The target is a glycoside hydrolase from Neptuniibacter, possibly a single domain of it: MWRHALLTVYLVIFLYGCSSTSTQDNGISNNLILQSSSPITQALLRQHQVWRGTPYRLGGNSKNGIDCSGFTQVTFTERFHTQLRRTTKDQVTQGKPVSKSMLQPGDLVFFKTGGKKVRHVGIYLEDGVFLHASTSRGVTLSRLDNPYWRQHYWTARRIPISRW

The starting design is a 79-residue minibinder: SAYEAFKQRMQDKRFRRQYNDYIQAGQFAEARRLLQQNGFEGEKLQELESFFDQNPDMLDQFAHMDIADRLGNSDDYYY

Computed backbone of the complex, before any changes:
């Protein structure tokens, strides 16, 4: 094998493998969830891989910065060919209400995070895991039973997903 | 605890905004330096960093406090 090819492959693997720390987002390994048989969960995990670490930005809608409802909107457009409204206020009125115990992959989960005014939204995967643009970590995976998210949980919505 | 001291410091709106801006921009070295300049150093800083490594979502509450402050008397819901 070529000395340069070996060094290049080793350096790339070292940089990604060692420096990425693939620290499971909040103790959640993307690899463990990739074994799911749900096509919706698989699509959301691919979305996570593409968008992970994208910084949070109020009003943002791009890889340079995105907010929570912007991320759900972009995700539904890109993965499910389904149009969500732009704001958390409007998204919480879309689809049908879902009880927390009946959550399924793709359900929107909503949180009351700042008194009467601040809301947050994410996309449920499975096993109590949701995908969202975190205000402190950017696009990441989190758990519904995490003390912070559990305390602020509000409601959920099931959006009719077009053929995708 | 270092976390309780951090919570108290984050009641200062200007400090909270500056810290959150660094975190959201991925400027972690700058965020760390800001903490050091404000009394979080040595074992205290290590304790705080370990706490957030084990409780990553706890930082979100302070960003949401900052968003609530910025919205003030404006519309009901954030984006």

The site includes the target's Ser134–Arg137 loop, the helical residues Tyr148 and Trp149, and a strand region carrying Lys117–His120. The binder meets it mainly with helix 5, through Asp57, Asp60, Gln61, Ala63, His64 and Ile67, while helix 2 and the C-terminal tail add further contacts. All structures and outcomes here are computed by structure prediction, and none is measured. Each round mutates the parent sequence, meaning the best binder so far, and is compared with it.

The first round makes Y79E. The binder's terminal Tyr79 packs against the target's Leu58, Gly59 and Asp67, and its backbone hydrogen-bonds to Thr88. Y79E likely leaves the binder neither tighter nor looser than the parent, and it is not kept. Glu79 lies against the target's Tyr56 and Cys68, and binder Asp76 gains a salt bridge to target Lys89. The tail seems able to trade one set of contacts for another.

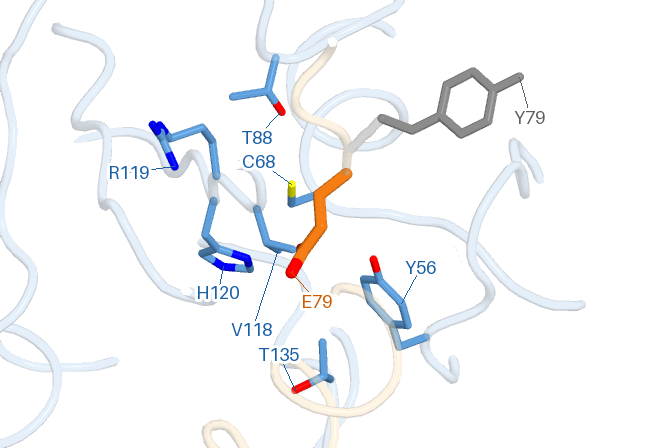
Y79E near the target's Tyr56, Cys68 and Thr88, with the old side chain gray, the new one orange and target residues blue. Dashes in these pictures mark polar contacts in a single prediction; the text goes by what most predictions agree on, which may be fewer bonds.

Next is M58L, in helix 5, where the binder's Met58 only grazes target Tyr148. The binder with M58L should bind more avidly than the parent, and it becomes the new parent sequence. Its Leu58 has no lasting target contact, but the backbone of binder Pro56 gains a hydrogen bond to target Asn146 as binder Asp57 lets go of that residue. The benefit is probably indirect, perhaps through how the start of the helix sits.

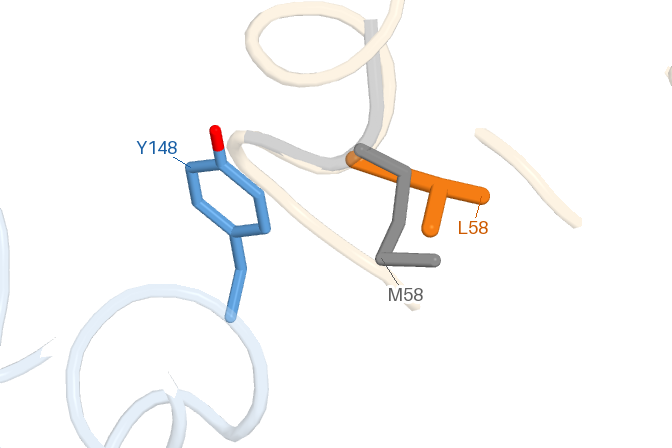
M58L beside the target's Tyr148.

The third round makes D57L. Binder Asp57 hydrogen-bonds to the target's Asn26, Ser142 and Trp149 and forms a salt bridge with Arg137. Following D57L, predicted binding is sharply reduced, so Asp57 stays. The mutant has no reliably modelled binding position. Leucine is similar in size but can neither accept hydrogen bonds nor pair with arginine, which plausibly explains the loss.

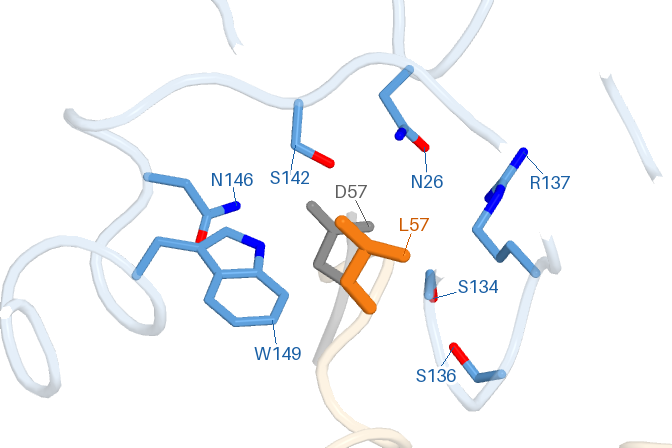
D57L among the target's Asn26, Arg137, Ser142 and Trp149.

F28L changes the binder's helix 3, where Phe28 has no sustained contact with the target. With F28L present, the binder's grip is expected to hold steady, and the parent is retained. Leu28 also stays clear of the target, so the interface appears indifferent to this hydrophobic swap.

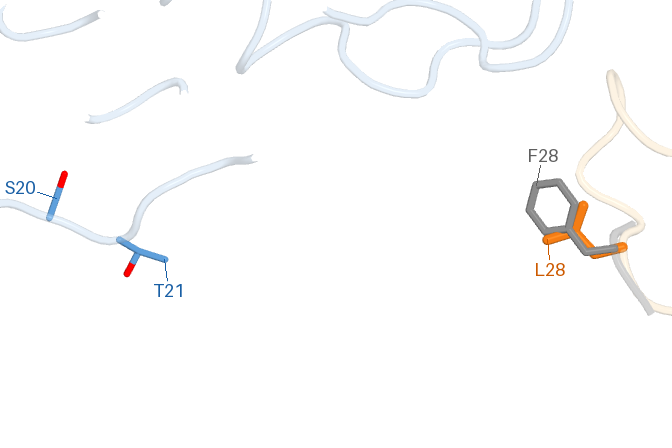
F28L with the target's Ser20 and Thr21.

The fifth round evaluates A63G in helix 5, where binder Ala63 rests against target Thr135. The result is a tighter predicted binder than the parent, and the mutation is carried forward. Gly63 hardly reaches Thr135, and binder His64 also stops packing there, while binder Asp60 now packs against target Ser134. Glycine usually destabilizes a helix, but removing the methyl group may let this one settle better against the target's loop.

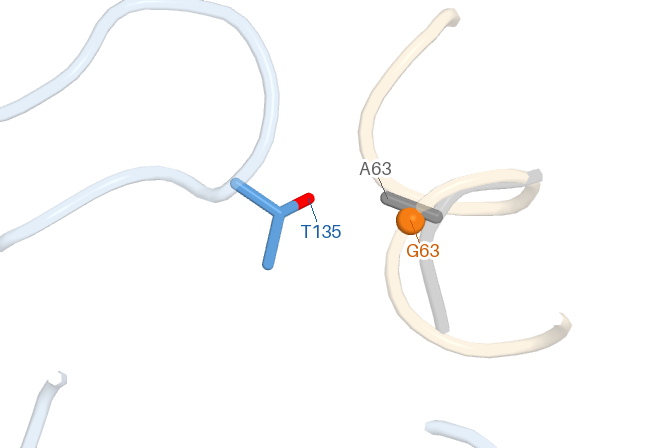
A63G next to the target's Thr135.

D57N/D60N turns two binder carboxylates into amides. Asp57 has the partners it had in the third round, and Asp60 hydrogen-bonds to the target's Ser134, Thr135 and Ser136 while packing against Tyr148 and Trp149. In prediction the pair is a large setback, and it is dropped. Asn57 keeps its bonds to the target's Ser142 and Trp149 but loses Asn26 and Arg137. Asn60 loses Ser134 and the backbone of Ser136. An amide has no charge and replaces an acceptor oxygen with a donor, which probably suits these partners poorly, though the cost cannot be divided between the two mutations.

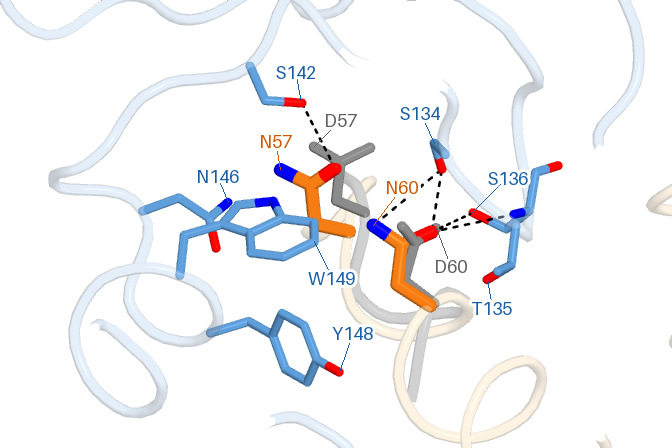
D57N/D60N with the target's Ser134, Ser136, Ser142 and Trp149.

The seventh round makes Y78V in the binder's tail, where Tyr78 brushes the target's Leu58, Thr88 and Arg119. Y78V likely binds about as tightly as the parent and is set aside. Val78 hydrogen-bonds through its backbone to the target's Ser69 and Arg86. Such bonds need no particular side chain, and the ring seems to have contributed little.

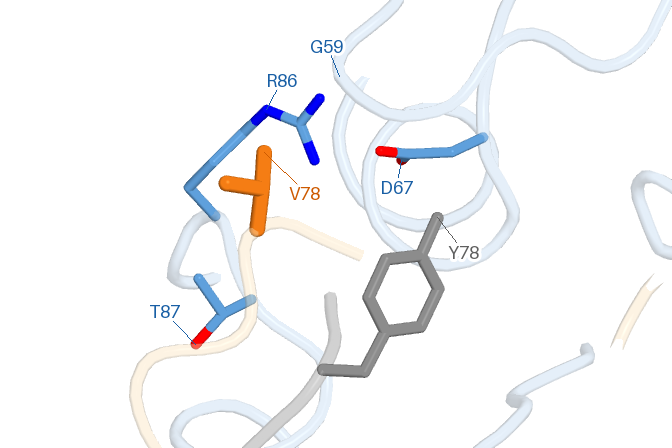
Y78V near the target's Asp67, Arg86 and Thr87, with the old binder laid onto the new pose.

Q8E/N20T alters the binder's helices 1 and 2, where neither Gln8 nor Asn20 keeps any contact with the target. This binder should bind more avidly than the parent, and both mutations are carried forward. The new residues also stay off the target, but binder His64 now packs against and hydrogen-bonds to target His120. The contacts do not show how these mutations bring that about, or which of them matters.

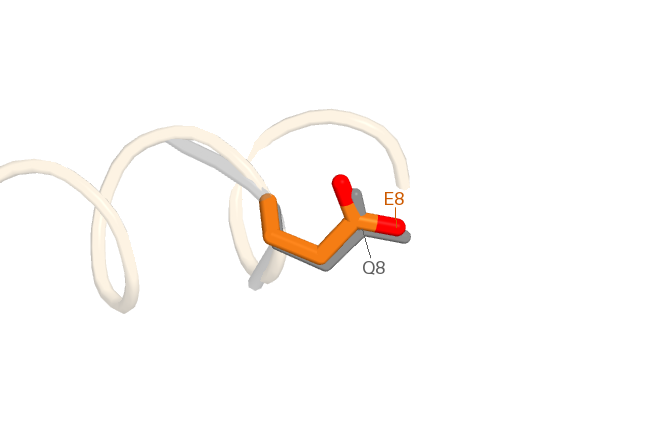
Q8E, with no target residue close enough to draw.

The ninth round makes D60S. Binder Asp60 hydrogen-bonds along the target's Ser134–Ser136 stretch, including the backbone of Ser136, and lies against Tyr148 and Trp149. Following D60S, modelled binding falls steeply, and Asp60 stays. Ser60 keeps most of these contacts but loses the bond to the Ser136 backbone, and binder His64 no longer packs on target His120. Asn60 lacked the same backbone bond, suggesting that this loop needs a carboxylate's charge and acceptor geometry.

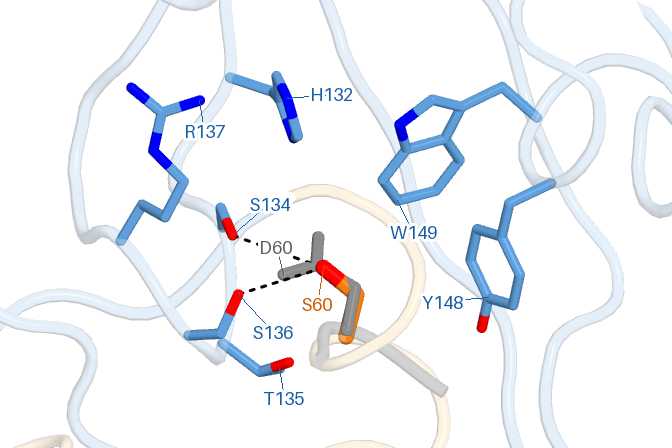
D60S with the target's Ser134, Thr135, Ser136, Tyr148 and Trp149.

D57L is then made on the current parent, whose Asp57 hydrogen-bonds to the target's Asn26, Ser142, Asn146 and Trp149. With leucine there, the binder's hold is predicted to loosen greatly, and the mutation is rejected. Leu57 only packs against target Asn146, and binder His64 loses target His120. This parent shows no salt bridge to target Arg137, so the lost hydrogen bonds are the likelier cause.

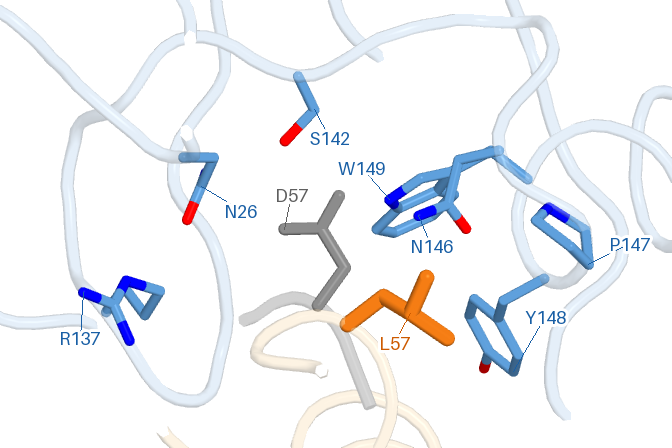
D57L among the target's Asn26, Ser142, Asn146 and Trp149.

The eleventh round evaluates A68M/Y78D. Binder Ala68, in helix 5, just reaches target Val118, and Tyr78 skims the target's Leu58 and Lys117. The result is predicted to bind about as tightly as the parent, which stands. Met68 packs against the target's Gly114 and Val118, Asp78 finds no steady partner, and binder His64 loses target His120. The gains and losses may cancel, or may all be minor.

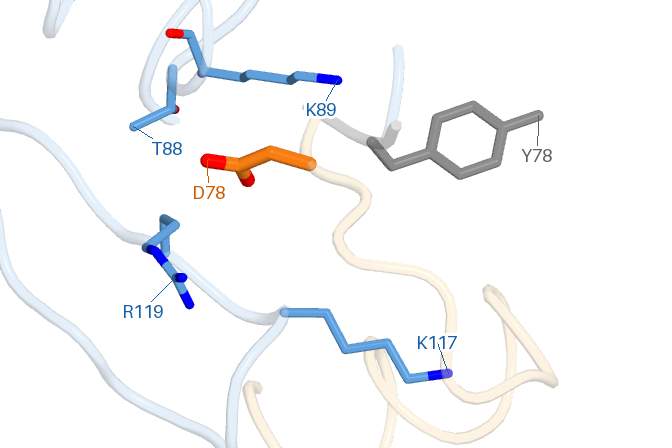
Y78D near the target's Lys89, Lys117 and Arg119, with the old binder laid onto the new pose.

Q24A shortens a helix 2 side chain. Binder Gln24 packs against target Tyr56 and hydrogen-bonds to the backbone of Thr135. The predicted effect is neutral, and Gln24 stays. Ala24 makes a backbone-to-backbone hydrogen bond with target Tyr56, while binder His64 loses its bond to target His120. The glutamine's hydrogen bond appears replaceable.

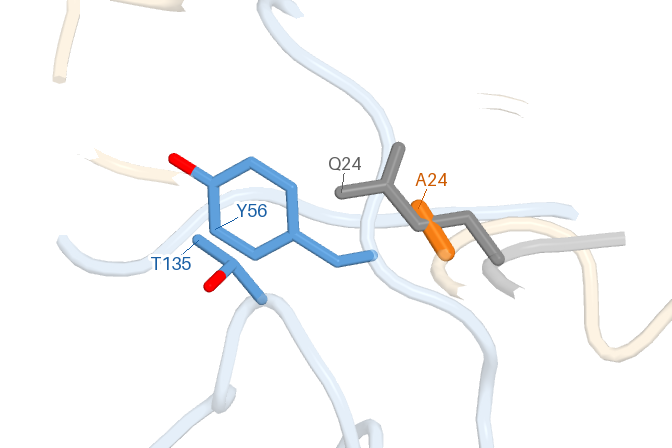
Q24A with the target's Tyr56 and Thr135.

G72E adds a side chain in the binder's tail, where the backbone of Gly72 hydrogen-bonds to target Lys117. G72E likely makes the binder neither tighter nor looser, and it is not adopted. Glu72 scarcely meets Lys117, the backbone of binder Leu71 takes over the hydrogen bond, and binder Asp57 regains its salt bridge to target Arg137. Placing an acid near the lysine yields no ion pair, perhaps because both are mobile.

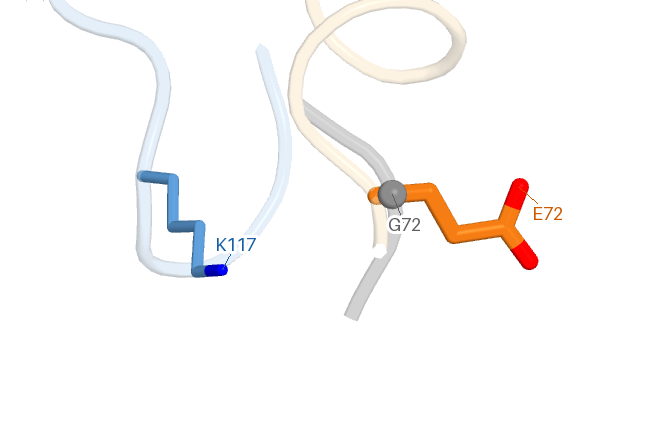
G72E beside the target's Lys117.

The fourteenth round makes Y77M, where binder Tyr77 only lightly touches target Thr87. The mutant should bind about as avidly as the parent, which is kept. Met77 packs against target Lys117 and binder Tyr79 against target Gly59, while binder His64 stops packing on target His120. Again the tail seems to rearrange without net benefit.

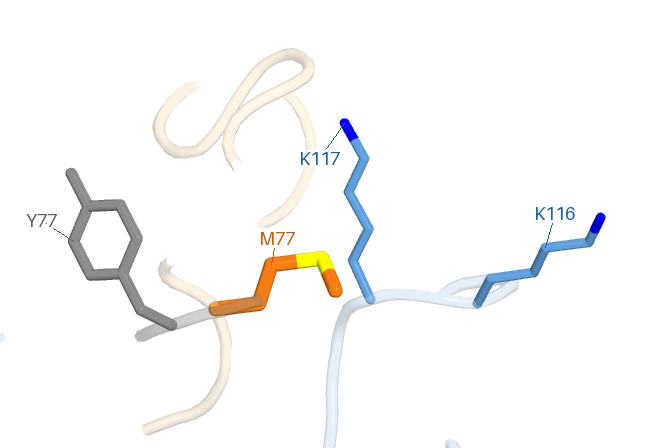
Y77M near the target's Lys116 and Lys117.

G63A/Y77H returns alanine to helix 5 and puts histidine in the tail. Binder Gly63 and Tyr77 have only glancing contact with the target's Thr135 and Thr87, respectively. Following these mutations, predicted binding is reduced, and neither is kept. Ala63 packs against Thr135 again and His77 against target Lys117. The tail gains polar contacts, but binder Gln24 loses target Tyr56 and binder His64 loses target His120. The fifth round makes Ala63 the likelier cause, although His77 is untested alone.

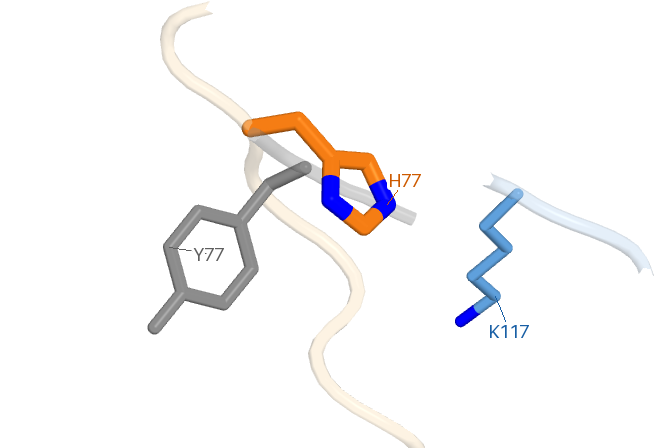
Y77H next to the target's Lys117.

G63R/D76F introduces two large side chains. Binder Gly63 sits at the edge of contact with target Thr135, as tail residue Asp76 does with target Lys89. With both mutations present, the binder's hold is expected to loosen severely, and the parent stands. No dependable bound arrangement emerges. Arginine may crowd a spot where glycine already outperforms alanine, but Phe76 could also contribute.

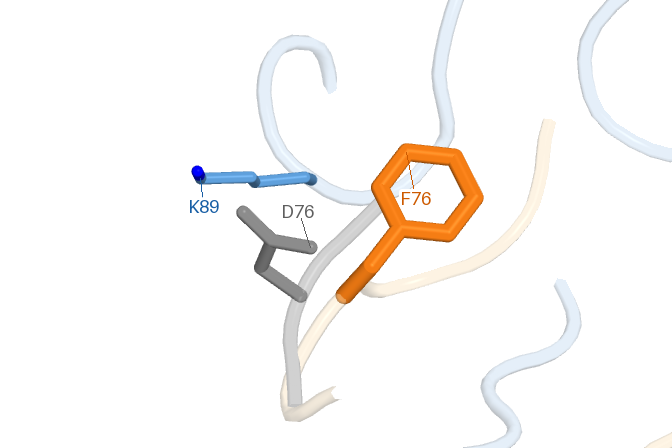
D76F beside the target's Lys89.

The best design is Q8E/N20T/M58L/A63G, predicted to bind far better than the start and with a confidently modelled interface: SAYEAFKERMQDKRFRRQYTDYIQAGQFAEARRLLQQNGFEGEKLQELESFFDQNPDLLDQFGHMDIADRLGNSDDYYY

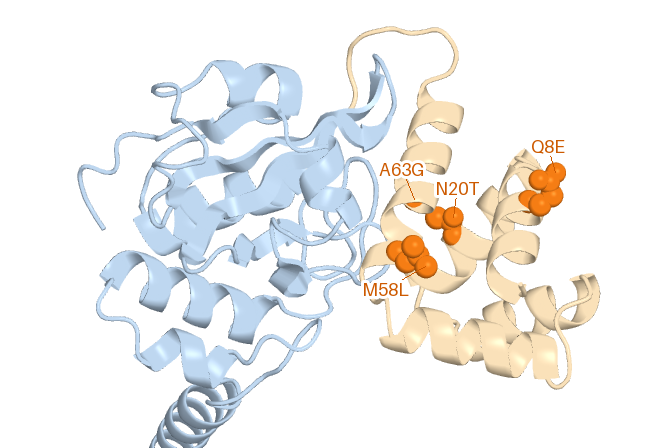
The final complex, with the target pale blue, the binder pale orange and side chains that differ from the start as orange spheres.

The predictions favor a binder anchored by two aspartates on helix 5. Asp57 accepts hydrogen bonds from the target's Asn26, Ser142, Asn146 and Trp149, and Asp60 engages the target's Ser134–Ser136 loop beside Tyr148 and Trp149. Leucine at 57, serine at 60 and the pair of asparagines are all strongly disfavored. Binder His64 packs against the target's Val118, Tyr148 and Trp149, and Ile67 against Tyr56, Leu58 and Val118. Neither is mutated here, so their importance is inferred from contacts alone, and the His64 bond to target His120 can be lost without predicted cost.

Facing target Thr135, the predictions prefer glycine at binder position 63 and caution against added bulk. They also favor leucine at 58 and the Glu8/Thr20 pair, although these make no steady target contact. Binder positions 24, 28, 68, 72 and 77–79 tolerate at least some substitutions, but new contacts there bring no predicted gain in binding.